# A nanobody against a Lactobacillus cysteine desulfurase

A lysine on one β-strand of the target, a cysteine desulfurase from an unclassified Lactobacillus, lay between an aspartate and a methionine of the starting nanobody. All structures and binding outcomes here were computed, and none was measured.

Target, possibly a single domain: MLKEVNTIKGDDKSYRVNKNIKRYSLTDVGFAKTKRGNFVMQRSLDPMDPYTAKKKLKIAIDGDLKLLDMSTTDASGLRAIDIFKNTGDKEAIEQYHFLINNLLDREILEIDE

Starting nanobody: QVQLQESGGGLVQAGGSLRLSCAASGRTDDLFVMGWFRQAPGKEREFVTAIDLYDGSTNYADSVKGRFTISRDNAKNTAYLQMNSLKPEDTAVYYCAGSTSMAAEGESLYAYWGQGTQVTVSS

Numbering is sequential along each chain, with no antibody scheme. That lysine, target K58, met binder D52 in CDR2 and M102 in CDR3, while CDR1 reached the target's R36 loop. Each mutant was made from the running best and compared with it.

## T28L+A103W

T28L+A103W was predicted to impair binding greatly. Binder T28 had made a backbone hydrogen bond to target R36, and binder A103 had rested against target A80. The mutant could not be placed reliably. Tryptophan may have been too large, but the leucine could also have been responsible.

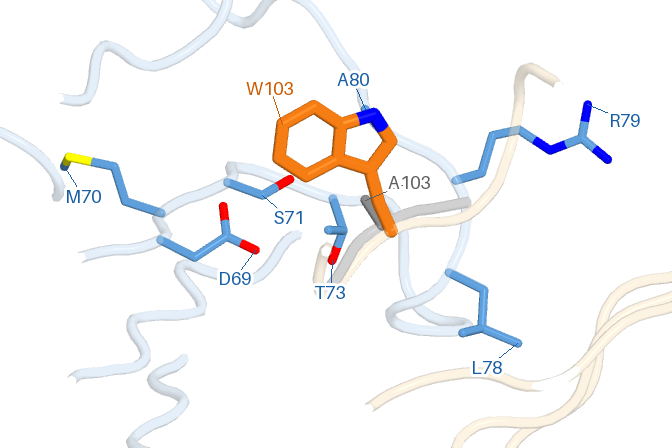
A103W near target L78, R79 and A80, with the old side chain gray, the new one orange and target residues blue. Only one of the repeated predictions is pictured each time, with dashes for its possible hydrogen bonds; the discussion ignores those that don't recur across predictions.

## F32I+M102Y

F32I+M102Y scored far below the running best and gave no dependable pose. Binder F32 had touched target L2 and A60, while binder M102 had lain across target K58, I59, A60 and D69. Reshaping both hydrophobic side chains may have spoiled their fit.

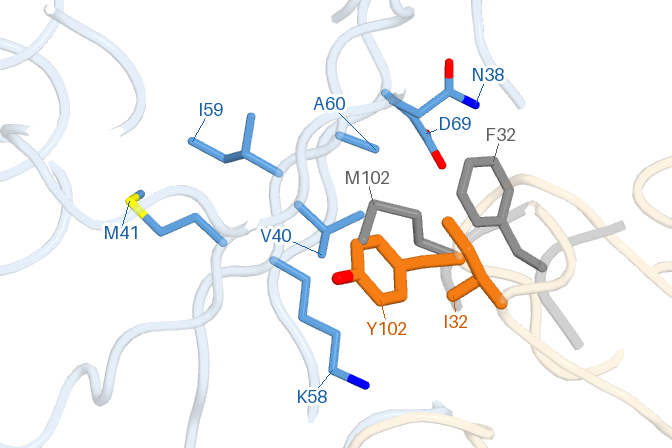
F32I+M102Y near target V40, K58, A60 and D69.

## Y54N

Y54N was predicted to leave binding about unchanged and was not kept. The CDR2 tyrosine had contacted target T34 and R36, whereas asparagine reached only T34. The ring thus appeared dispensable.

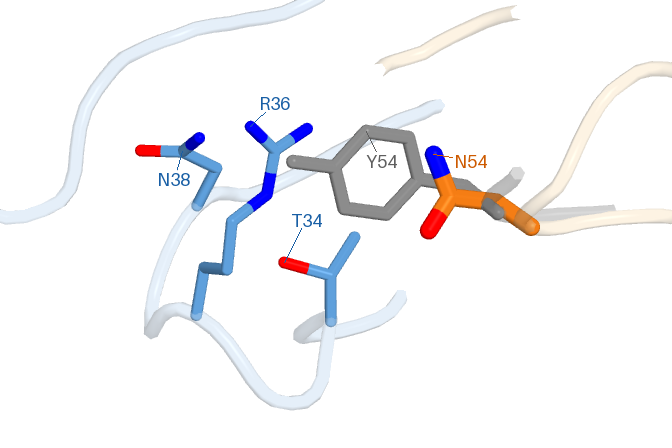
Y54N beside target T34, R36 and N38.

## N59Y+E105S

N59Y+E105S was expected to be a weaker binder. Binder N59 had sat against target S76 and L78, and binder E105 had formed a salt bridge with target K9 and touched R79. The mutant's placement was uncertain, leaving added bulk and lost charge as possible causes.

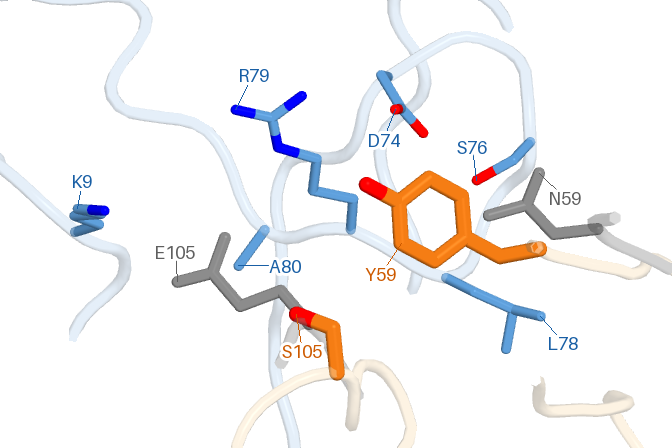
N59Y+E105S near target K9, S76, L78 and R79.

## S57D+T100I

S57D+T100I was predicted to bind more tightly and became the running best. Both original side chains had only grazed the target. Binder D57 formed salt bridges with target K56 and K58 and lay against S76 and G77, while binder I100 met target M1. A carboxylate suits paired lysines and isoleucine suits methionine, so either edit could have helped.

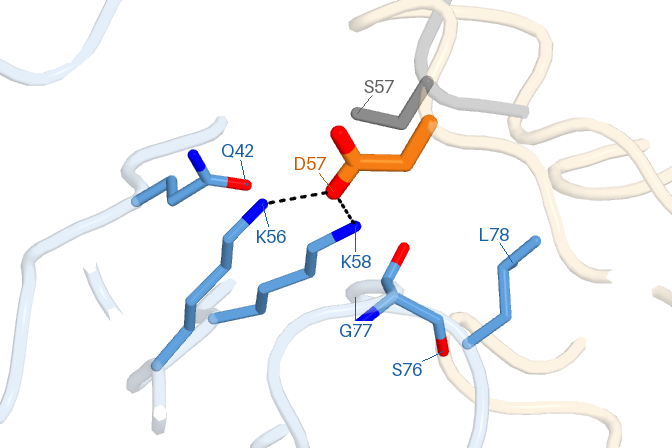
S57D beside target K56, K58, S76 and G77.

## D55S

With D55S, predicted binding stayed level, and the edit was dropped. Serine only brushed target Q42 and K58, where aspartate had made a salt bridge to K58. Binder D57 also lost its bridge to that lysine, so these pairings seemed individually expendable.

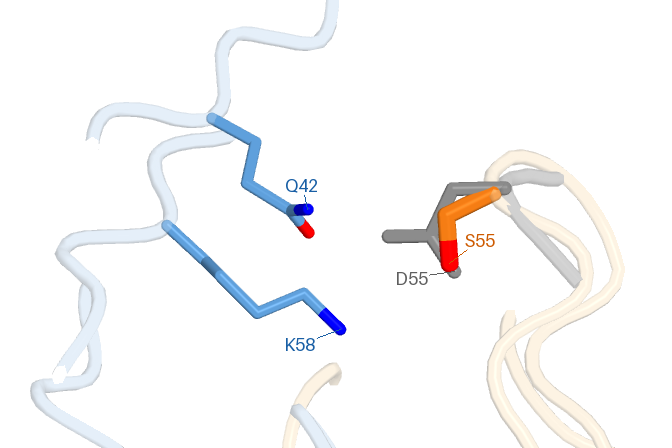
D55S near target Q42 and K58.

## D52W+M102D

D52W+M102D was expected to be a much weaker binder. The edits removed binder D52's salt bridge to target K58 and replaced the neighboring methionine with an acid close to target D69. No reliable pose emerged, and crowding, repulsion or lost hydrophobic contact could each explain the result.

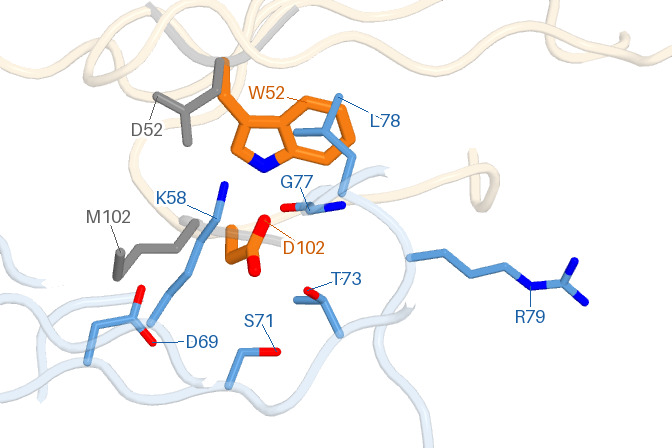
D52W+M102D laid onto the earlier design's pose, near target K58, D69 and L78.

## L31G+F32Y

L31G+F32Y scored far below the running best. Binder L31's backbone hydrogen bond to target R36 disappeared with glycine, and binder V33 lost contact with target L78. Tyrosine kept the phenylalanine's contacts with target L2 and A60. Glycine may have loosened CDR1, or the new hydroxyl may have suited this nonpolar patch poorly.

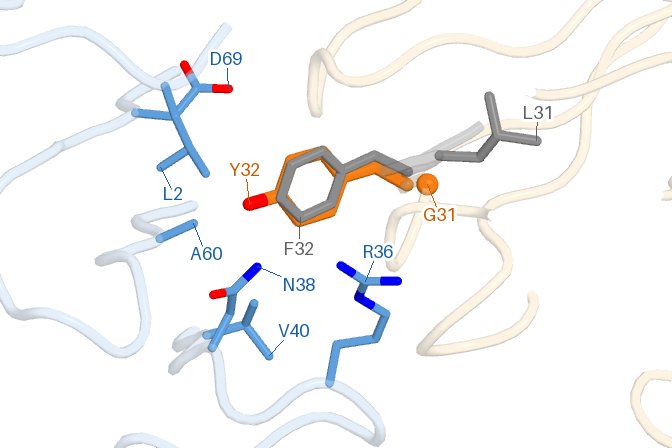
L31G+F32Y near target L2, R36 and A60.

## M102Y+E105D

M102Y+E105D was predicted to bind far more weakly. Binder Y102 retained contact with target K58, I59 and A60 and the backbone hydrogen bond to D69. It also reached target V40 but no longer nestled against D69. Binder D105 added a salt bridge to target R79, which glutamate had only touched in the running best. These contacts did not explain so large a drop, though both mutants carrying M102Y had fared badly.

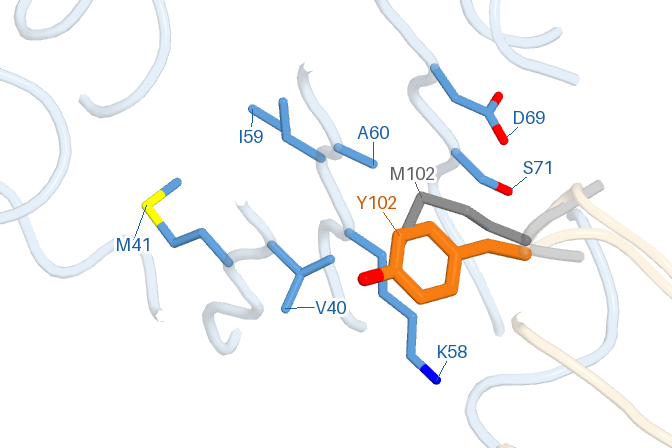
M102Y beside target V40, K58, I59, A60 and D69.

## S101I

S101I was predicted to impair binding. The CDR3 serine had skimmed target M1 and D69, and isoleucine made fuller contact with M1. That did not account for the decline, though a branched side chain might have strained the loop beside binder M102.

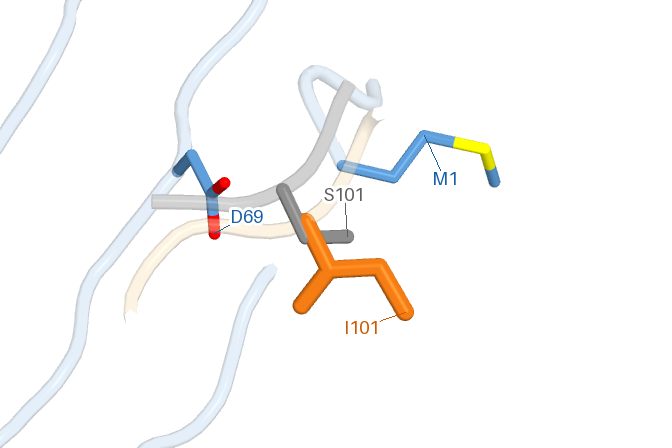
S101I near target M1 and D69.

## T28G

T28G was predicted to improve binding and was carried forward. By then binder T28 only grazed target R36, and glycine made no lasting target contact. The benefit was presumably indirect, perhaps from greater backbone freedom in CDR1.

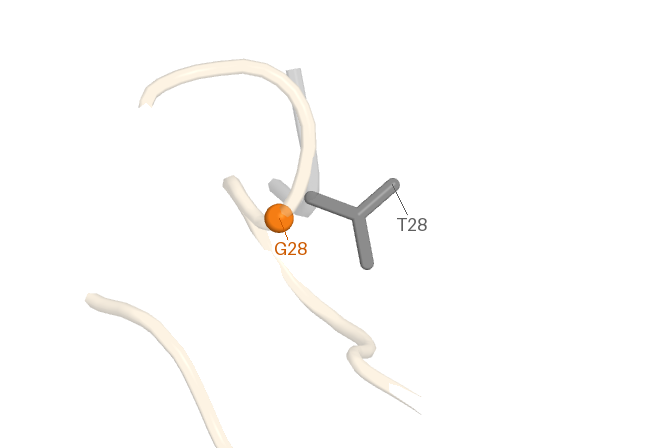
T28G, with no target residue close enough to be drawn.

## A104M+E105F

A104M+E105F scored far below the running best, without a trustworthy pose. Binder A104 had shared a backbone hydrogen bond with target L78, and binder E105 had formed a salt bridge with target R79. Large nonpolar side chains may have disturbed this stretch of CDR3 while removing a complementary charge.

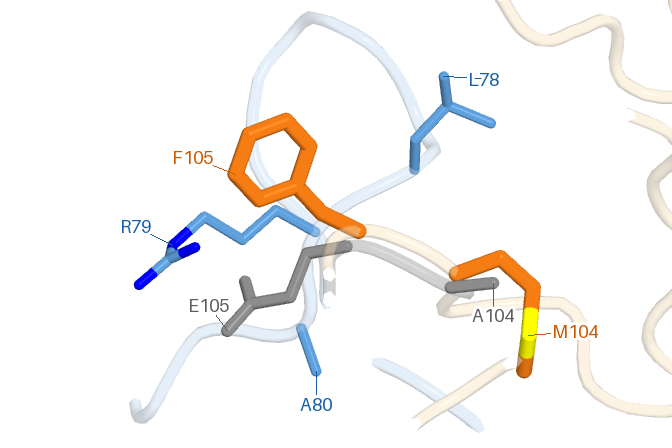
A104M+E105F beside target L78, R79 and A80.

## L53V+Y54N

L53V+Y54N was expected to be a stronger binder and became the running best. Binder position 53 had no persistent target contact before or after, and position 54 stayed against target T34. Elsewhere, binder D29 gained contact with target K35, and binder E105 lost its bridge to target R79. Y54N alone had been neutral on an earlier background, so valine, the pairing or the intervening edits may have mattered.

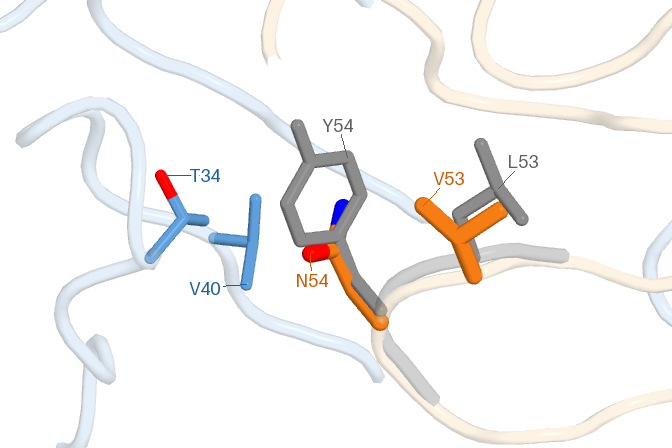
L53V+Y54N near target T34 and V40.

## D30R+D57S

D30R+D57S was predicted to impair binding severely. Binder D30's salt bridge to target R36 vanished, as did binder D57's bridges to target K56 and K58. Binder D29, D55 and N59 also lost contacts, although framework N77 gained a hydrogen bond to target R36. Removing acids from both basic patches probably hurt, but their shares could not be separated.

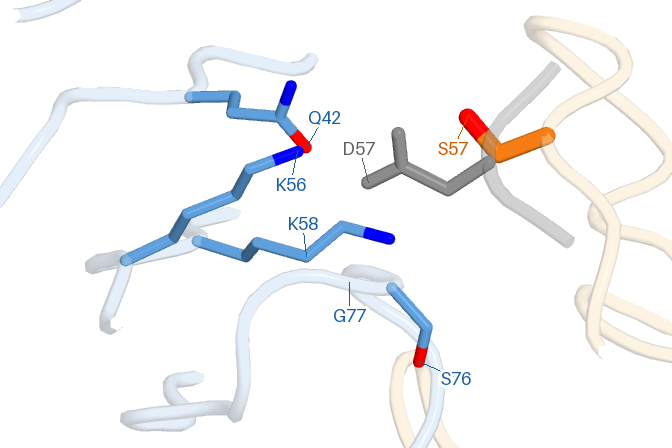
D57S near target K56, K58, S76 and G77.

## R27G+N59L

R27G+N59L scored about level with the running best and was not kept. Glycine removed a binder positive charge near target R36. Leucine preserved contact with target S76 and L78 and added R79, to which binder E105 regained its salt bridge. These apparently favorable changes brought no net predicted gain.

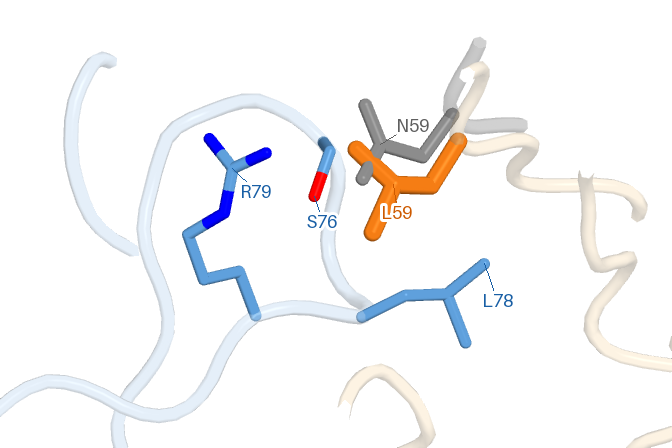
N59L beside target S76, L78 and R79.

## D55N+A104N

D55N+A104N was predicted to bind about as tightly as the running best and was set aside. Binder N55 exchanged the salt bridge to target K58 for a hydrogen bond to Q42. Binder N104 kept the backbone bond to target L78 and added one to A80. Binder D57 gained a hydrogen bond to target Q42 but lost K58, S76 and G77. Gains and losses may have cancelled.

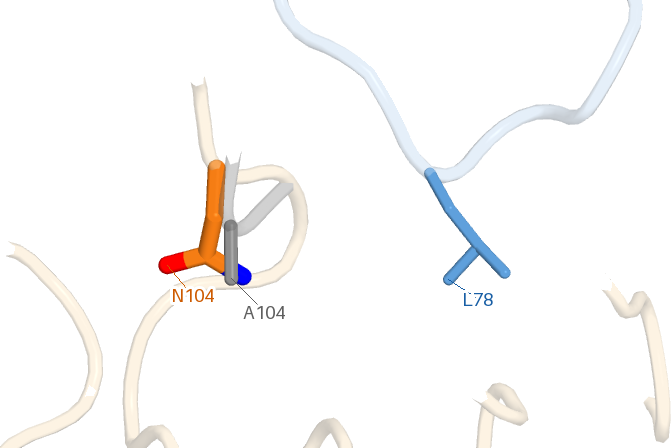
A104N beside target L78.

## The final design

The overall best carried T28G+L53V+Y54N+S57D+T100I. It scored far above the starting nanobody, and its interface was predicted with confidence.

Final nanobody: QVQLQESGGGLVQAGGSLRLSCAASGRGDDLFVMGWFRQAPGKEREFVTAIDVNDGDTNYADSVKGRFTISRDNAKNTAYLQMNSLKPEDTAVYYCAGSISMAAEGESLYAYWGQGTQVTVSS

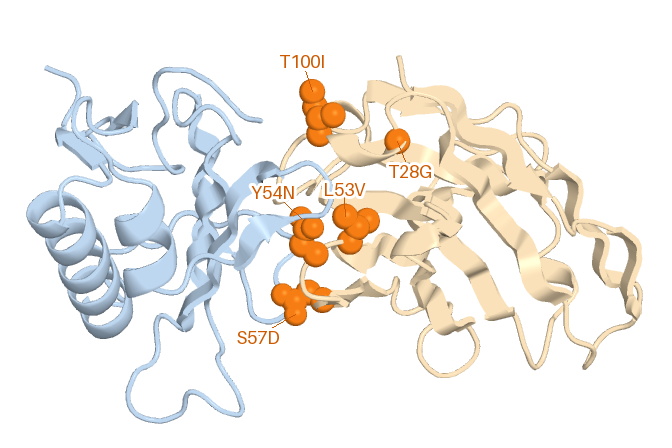
The whole final complex, with the target pale blue, the binder pale orange and side chains that differ from the start as orange spheres.

## What the predictions favored

The predictions favored acids facing the target's basic patches: binder D52 and D57 at target K58 and K56, binder D30 at target R36, and binder E105 near target K9 and R79. Binder position 55 also accepted serine or asparagine.

The nonpolar contacts came from binder F32 against target L2 and A60, binder M102 across target K58 to A60 and D69, binder V33 and A103 by target L78, and binder I100 at target M1. Binder A104 bonded through its backbone to target L78, which asparagine could also do. Binder position 59 tolerated asparagine or leucine, and position 54 needed no ring.

Single edits supported glycine at binder position 28 and serine over isoleucine at 101. Evidence from paired edits argued against replacing binder F32 or M102, putting large side chains at 103 to 105, or removing the acids at 30, 52 and 57. Extra contacts alone did not reliably improve predicted binding.